# Reading a nanobody interface with LscR, swap by swap

The target was LscR, with this sequence: MQTTGSHGMNEILDQLRKEFATPCPSLSAVRERYFSHLSNDRNLLRKINAGRIDLKVSRTGGSRQGHPFVYLHDLAKYLSAIVTNRAA

The starting nanobody, numbered sequentially rather than by an antibody scheme: QVQLQESGGGLVQAGGSLRLSCAASGTSQRDTLWGWYRQAPGKEREFVAAILNFRLTLYADSVKGRFTISRDNAKNTVYLQMNSLKPEDTAVYYCAVHIWSENESDYKEYWGQGTQVTVSS

Backbone model:
């Protein structure tokens, strides 16, 4: 049974809002805090694009050439899933 | 080779406190996800608490307000302070860490062998 659905995600999201000054931090800012074992953004993007990290990344202007960023809602969804799905 | 060593379990009367420790060796990663999980006899393993990146914490509803997770990066150790213990908290408590690697498809999950916590009524 999963006990951390939308309630657990909201608690994570509230904490993320206190940690980041923006609802949509850059991919670099997210990597520095939560994926610092990856040496650069390209390595992180490669793992995300390959489906190895289930994190939604958005781009400015909606273009592949735009700056990558992550909505805090999407980051909270990712973090909640990796923390709580192990119990079930 | 990552190894986790739990300690601090034991027998305590209801209302009492215990502090569990989980020390990691074989890794120097600073940004990992640490979690405590527990399994009572005849039940599935359940989530207790987690800490990500030194400050982001999440607790199961059943322990919220009674348990506190914390991390000492200098010792590469995570703690679970358990207060106001109840017989229902009786279980084997496991520490787990999720470690990311550039050479792997996803995170690697490492578990300790567990420490018994028994709360008498």
């Amino acid at each position: 049974m999963q006990t951390t659905g939308s309630h657990g995600m909201n608690e994570i999201l509230d904490q993320l809002r206190k940690e980041f000054a923006t609802p949509c931090p850059s991919l670099s800012a997210v990597r520095e805090r939560y994926f610092s074992h990856l040496s650069n953004d390209r390595n992180l993007l490669r793992k995300i694009n390959a489906g190895r990290i289930d994190l939604k990344v958005s781009r400015t202007g909606g273009s592949r050439q735009g700056h990558p960023f992550v909505y805090l809602h999407d980051l909270a969804k990712y973090l909640s899933a990796i923390v709580t799905n192990r119990a079930a | 080779q990552v190894q986790l060593q739990e300690s601090g379990g034991g027998l305590v009367q209801a209302g009492g406190s215990l502090r569990l420790s989980c020390a990691a060796s074989g890794t120097s990663q600073r940004d990992t996800l640490w979690g405590w999980y527990r399994q009572a006899p005849g039940k599935e393993r359940e989530f207790v608490a987690a800490i990500l990146n030194f400050r982001l914490t999440l607790y199961a509803d059943s322990v919220k307000g009674r348990f506190t997770i914390s991390r000492d990066n200098a010792k590469n150790t995570v703690y679970l302070q358990m207060n106001s213990l109840k017989p229902e908290d009786t279980a084997v408590y496991y520490c787990a860490v999720h470690i990311w690697s550039e050479n792997e498809s996803d995170y690697k999950e490492y578990w300790g062998q567990g420490t018994q916590v028994t709360v008498s009524s």

Every structure and binding outcome here is a prediction from a modelled interface, with nothing measured.

## CDR2 and CDR3 near the target's charged residues

The first variant, Arg55His + Ser101Asp, was a better predicted binder than the starting design. In the nanobody's CDR2, Arg55 had sat close to the target's Arg33, positive charge beside positive charge. The mostly neutral histidine removed that pairing and hydrogen-bonded to the target's Glu19. In CDR3, Ser101 had only grazed the target's His37, and the aspartate made no lasting contact. Relief of repulsion is a plausible explanation, although neither swap was tested alone. Both were carried forward into the parent sequence, the running best on which each new variant was built.

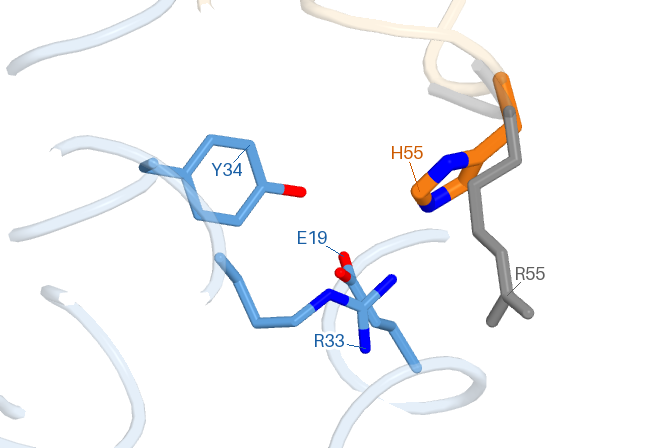
Arg55His near the target's Glu19, Arg33 and Tyr34, with the old side chain in gray, the new one in orange and target residues in blue. Only one of the repeated predictions is pictured each time, with dashes for its possible hydrogen bonds; some don't hold up in repeat predictions, and the text doesn't count them.

With Ala96Val, at the base of CDR3, the modelled interface deteriorated sharply. The alanine had made only glancing contact with the target's Arg86, and the valine variant could not be placed reliably on the target. A branched side chain may not fit here, but there were no trustworthy contacts to confirm that. Ala96 stayed.

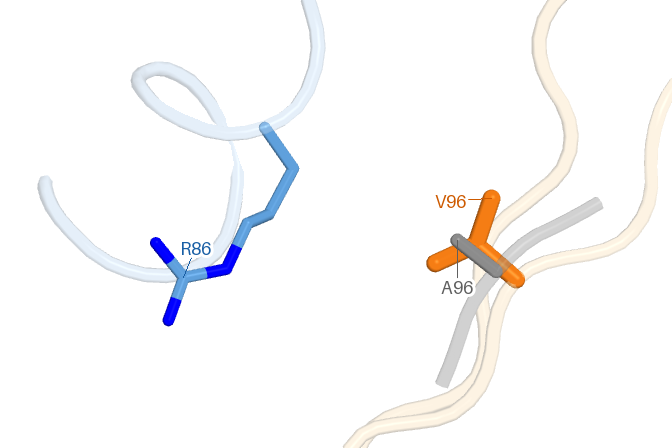
Ala96Val beside the target's Arg86.

Glu109Asp, at the other end of CDR3, was computed to be favorable. The glutamate had lain against the target's Arg86 and formed a salt bridge with it. Aspartate, one carbon shorter, kept the contact but lost the bridge in this model. Meanwhile Arg86 gained hydrogen bonds to the nanobody's Tyr37 and the backbone of its Ala96, so the shorter side chain may have let the arginine settle among other partners. Asp109 joined the parent sequence.

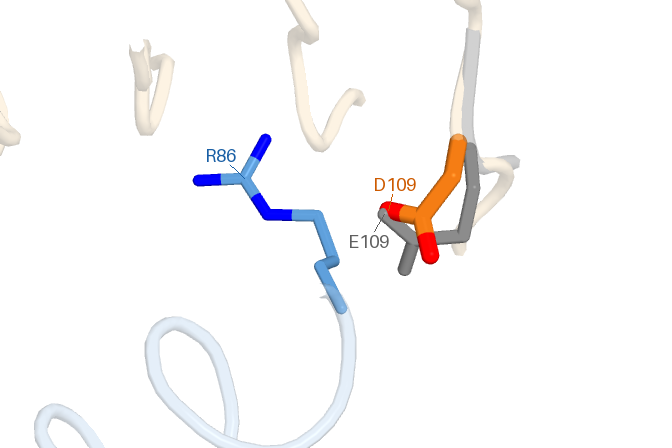
Glu109Asp next to the target's Arg86.

His98Tyr, also in CDR3, was predicted to be neutral. The histidine had rested against the target's Ile82, and the larger tyrosine ring reached both Ile82 and Arg86. The nanobody's Asp109 gained a salt bridge to that arginine, while its Ala96 lost contact with it. These gains and losses may have cancelled, and His98 was retained.

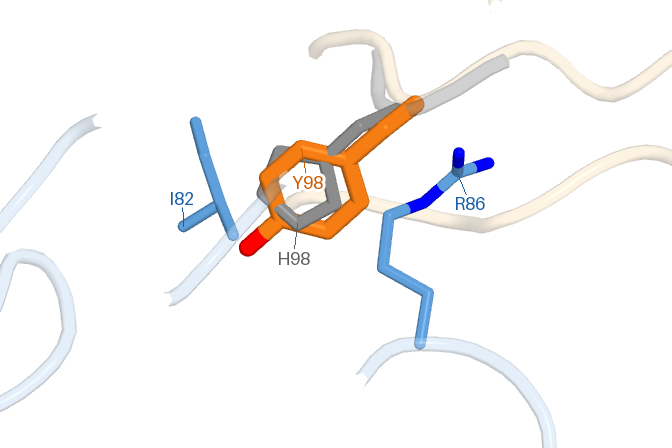
His98Tyr with the target's Ile82 and Arg86.

Asp109Val also left predicted binding about the same. Unlike the aspartate, valine had no steady contact with the target's Arg86, and the arginine's hydrogen bonds to the nanobody's Tyr37 and Ala96 disappeared. New hydrogen bonds elsewhere, including one from the nanobody's Asp61 to the target's His7, may have compensated. An acid at position 109 was apparently not essential, though the parent sequence kept it.

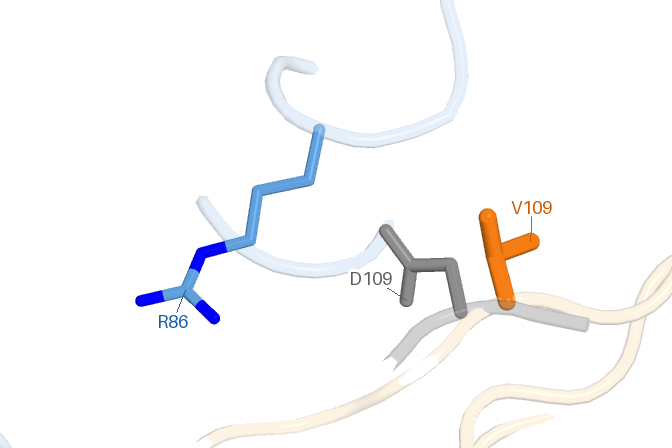
Asp109Val near the target's Arg86.

## CDR2 against the target's helices

The Leu56Ser variant was predicted to bind worse. The nanobody's Leu56 had nestled among the target's Ile12, Gln15, Leu16 and Tyr34, a largely nonpolar patch. Serine exchanged all that packing for a hydrogen bond to Tyr34. A small polar group probably could not repay the loss of buried hydrophobic surface, and the leucine remained.

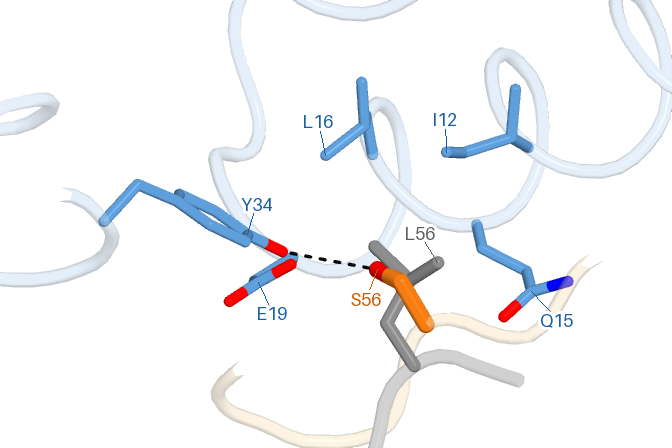
Leu56Ser among the target's Ile12, Gln15, Leu16, Glu19 and Tyr34.

Leu56Arg + Tyr59Phe gave a much poorer predicted binder. The nanobody's Tyr59 had only brushed the target's Glu11, whereas Leu56 had occupied the patch just described. No dependable binding arrangement emerged for the variant. A long, charged arginine in a greasy site is the natural suspect, but the loss of the tyrosine hydroxyl could not be cleared of blame. Neither swap was kept.

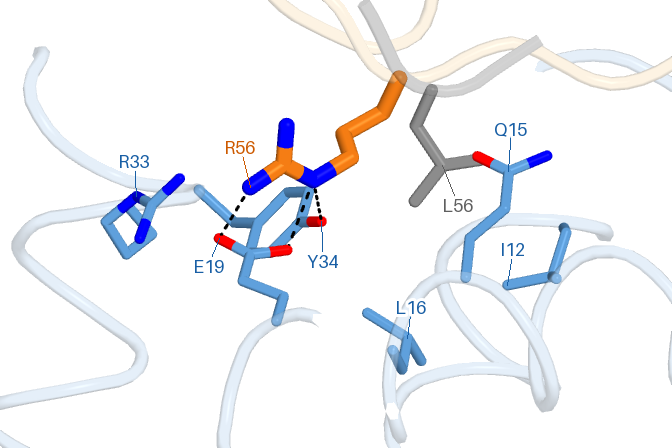
Leu56Arg with the target's Ile12, Gln15, Leu16, Glu19, Arg33 and Tyr34.

Further along CDR2, Leu58Phe was computed to be unfavorable. Leucine had lain against the target's Gly8 and Glu11, while the phenylalanine ring met Ile12, Leu79 and Val83 instead. Those look like suitable hydrophobic partners, so the new contacts alone did not explain the result. The nanobody's Tyr37 did lose its hydrogen bond to the target's Arg86, hinting that the rigid ring disturbed the wider fit. Leu58 stayed in place.

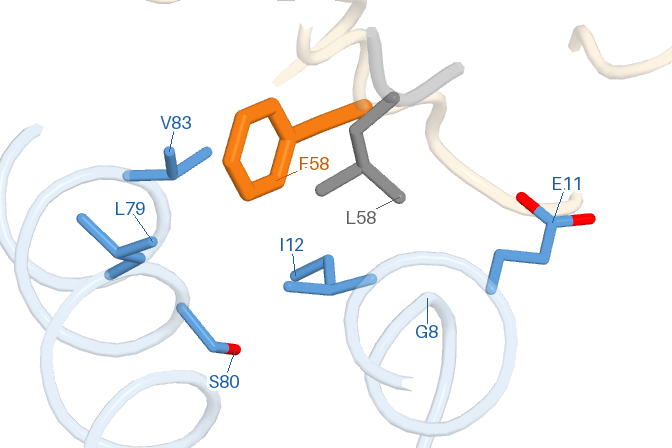
Leu58Phe among the target's Gly8, Glu11, Ile12, Leu79, Ser80 and Val83.

The modelled interface deteriorated with Ala50Leu as well. This CDR2 alanine had sat directly against the target's Val83. Leucine reached both Val83 and Arg86, but the whole nanobody shifted: its Leu33 left the target's Ile82, and its Tyr37 lost a hydrogen bond to the backbone of Val83. The site probably had room for little more than a methyl group, and the swap was dropped.

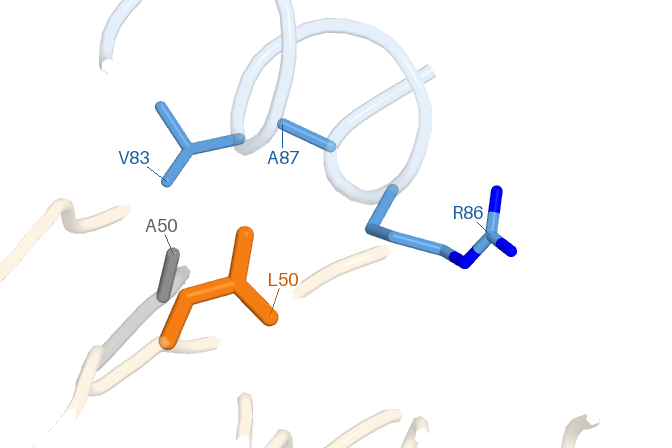
Ala50Leu facing the target's Val83, Arg86 and Ala87.

## The middle of CDR3 and the CDR2 patch

Ser105Asp was predicted to be beneficial. The CDR3 serine had been in only faint contact with the target's Lys47 and Arg52. Aspartate formed a salt bridge with Lys47, lay against Arg52 and made a backbone hydrogen bond with it. A negative charge beside these basic residues likely turned a loose approach into a useful attachment, even though the nanobody's Asp31 lost its hydrogen bonds to the target's Ser36. Asp105 entered the parent sequence.

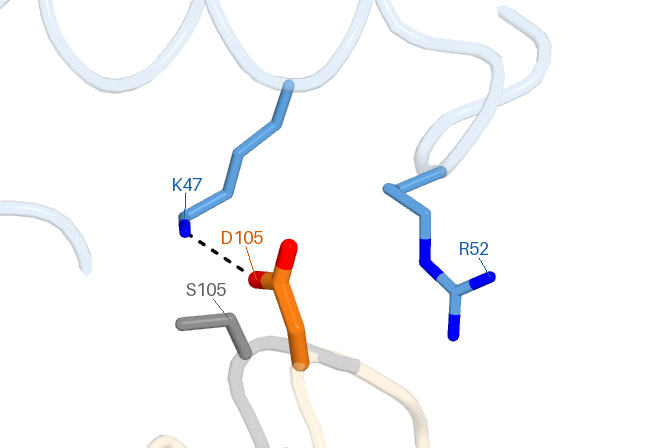
Ser105Asp with the target's Lys47 and Arg52.

Back in CDR2, Leu56Glu was computed to be strongly unfavorable. Glutamate still touched the target's Gln15 and Tyr34, and hydrogen-bonded to the tyrosine, but it lost leucine's contact with Leu16. It also brought a negative charge close to the target's Glu19. Poorer hydrophobic packing combined with repulsion could explain why it fared so badly. Leu56 was kept again.

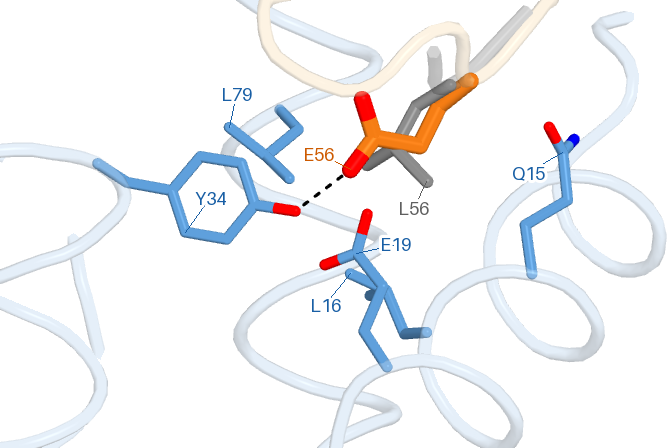
Leu56Glu near the target's Gln15, Leu16, Glu19, Tyr34 and Leu79.

The CDR3 variant Trp100Gln was a poorer predicted binder. Tryptophan's broad ring had spanned the target's His37, Lys47 and Ile53. Glutamine engaged only His37, although it added hydrogen bonds there, and the nanobody's Asp105 lost its backbone hydrogen bond to the target's Arg52. As with serine at position 56, new polar contacts seemed a poor trade for extensive packing. The tryptophan remained.

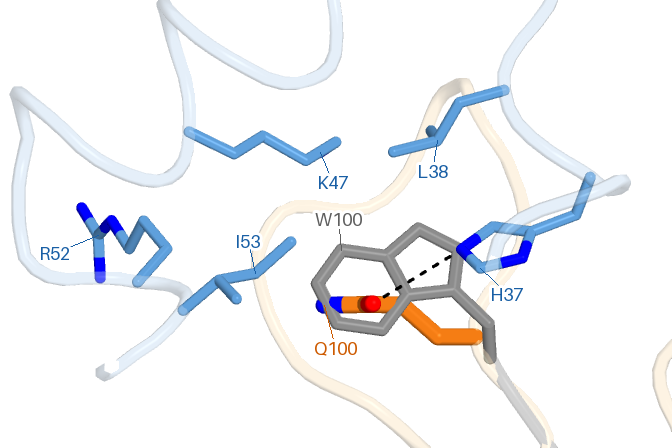
Trp100Gln among the target's His37, Leu38, Lys47, Arg52 and Ile53.

Asp105Asn + Tyr107Phe, both in CDR3, was predicted to bind far worse. The uncharged asparagine still leaned on the target's Arg52, but lost both the backbone hydrogen bond there and the salt bridge to Lys47. Phenylalanine preserved the tyrosine's contact with the target's Ile82 and added a backbone hydrogen bond to Arg86. Losing the charge is the likelier cause, given what Ser105Asp had shown, but the two effects were not separated. The parent sequence took neither swap.

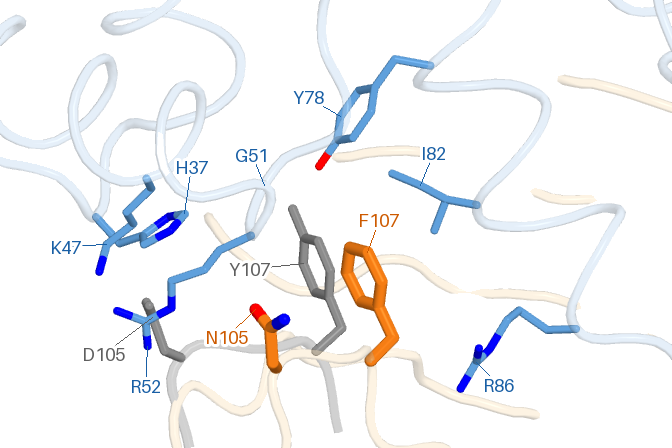
Asp105Asn + Tyr107Phe with target residues including Lys47, Arg52, Ile82 and Arg86.

## Around the target's Ile82, Val83 and Arg86

Asp109Asn was predicted to be deleterious. In the current parent sequence, the nanobody's Asp109 did form a salt bridge with the target's Arg86. Asparagine, nearly identical in shape, stayed against the arginine without that bridge. The missing charge may have mattered here, but valine had been tolerated in an earlier background, so this position did not follow a simple charge rule. Asp109 was retained.

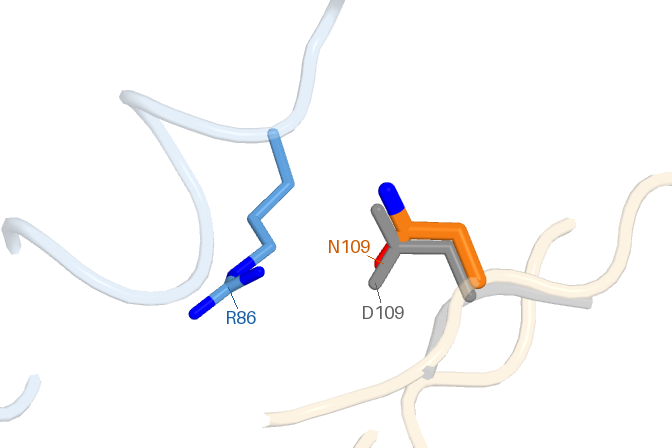
Asp109Asn beside the target's Arg86.

Ala50Met + Asp106Gln made the modelled interface worse. In CDR2, methionine kept alanine's contact with the target's Val83 and extended to Ile12, while the nanobody's Leu58 lost Ile12 and its Phe47 lost the target's Thr84. CDR3 position 106 merely skimmed the target's Arg52 before and after. Crowding at position 50 would agree with the Ala50Leu result, although removing an acid near Arg52 might also have contributed. Both swaps were discarded.

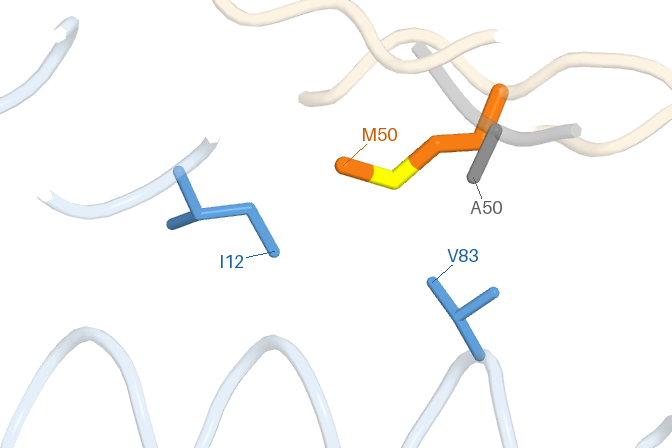
Ala50Met with the target's Ile12 and Val83.

With Leu33Ile in CDR1, the modelled interface improved. Both side chains rested against the target's Ile82, and no other contacts changed, so the contacts offered no explanation. Isoleucine branches closer to the backbone and may simply have fitted this hydrophobic spot more snugly. Ile33 became part of the parent sequence.

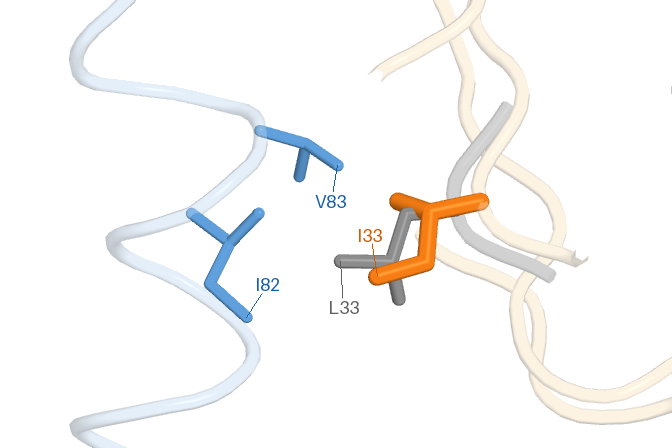
Leu33Ile next to the target's Ile82 and Val83.

## Near the target's Gly8 and His37

Leu58Trp, in CDR2, was predicted to bind worse. Leucine had by now settled against the target's Gly8, Ile12 and Ser80, and tryptophan kept the first two while exchanging Ser80 for Val83. The nanobody's Ala50 lost its contact with that valine, and its Tyr37 lost the hydrogen bond to the valine's backbone. As with phenylalanine, a bulky ring seemed to reach Val83 at the expense of the surrounding fit. The leucine stayed.

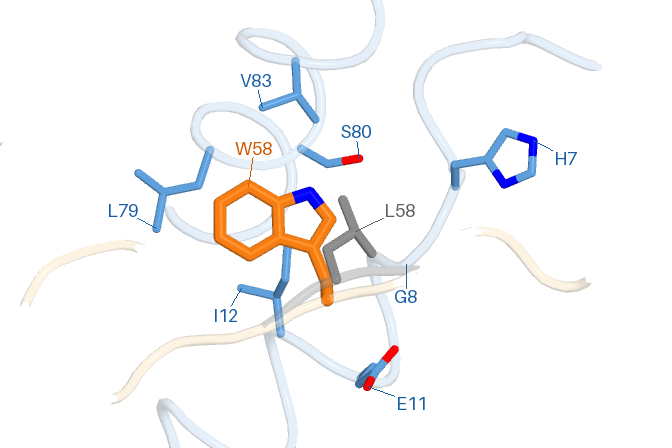
Leu58Trp among target residues including Gly8, Ile12, Ser80 and Val83.

Glu102Asp made no appreciable difference to predicted binding. This CDR3 glutamate had scarcely reached the target's His37, and the shorter aspartate had no consistent partner. With the charge preserved and so little contact at stake, there was probably little to gain or lose. Glu102 was left as it was.

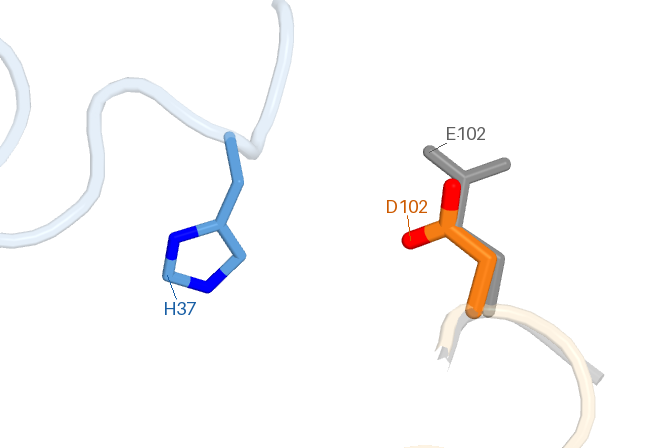
Glu102Asp near the target's His37.

## What LscR wants from a binder

The best design carried Leu33Ile + Arg55His + Ser101Asp + Ser105Asp + Glu109Asp. It was a far better predicted binder than the starting nanobody, and its interface was modelled with confidence.

Its sequence: QVQLQESGGGLVQAGGSLRLSCAASGTSQRDTIWGWYRQAPGKEREFVAAILNFHLTLYADSVKGRFTISRDNAKNTVYLQMNSLKPEDTAVYYCAVHIWDENEDDYKDYWGQGTQVTVSS

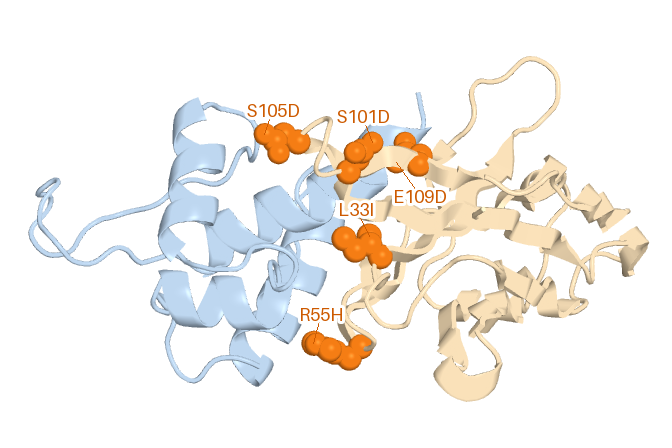
The whole final complex, with LscR in pale blue, the nanobody in pale orange and side chains that differ from the start as orange spheres.

The predictions favored a hydrophobic center with carefully sized side chains. On the nanobody, that meant leucine at 56 against the target's Ile12, Gln15, Leu16 and Tyr34, leucine at 58 over Gly8 and Ile12, a small alanine at 50 against Val83, and isoleucine at 33 against Ile82. The nanobody's framework residues Tyr37 and Phe47 also held the target's Val83, though neither was varied.

In CDR3, the models preferred a broad aromatic at 100, across the target's His37, Lys47 and Ile53, and an aspartate at 105 beside Lys47 and Arg52. Near the target's Arg86, they favored alanine over valine at nanobody position 96, and aspartate over glutamate or asparagine at 109, where valine was also tolerated.

The predictions argued against polar or charged residues at nanobody position 56, aromatic rings at 58 and extra bulk at 50. They also suggested avoiding like charges, whether an acid near the target's Glu19 or, less certainly, an arginine near its Arg33. An added hydrogen bond was generally no substitute for a well-fitted hydrophobic side chain in these models.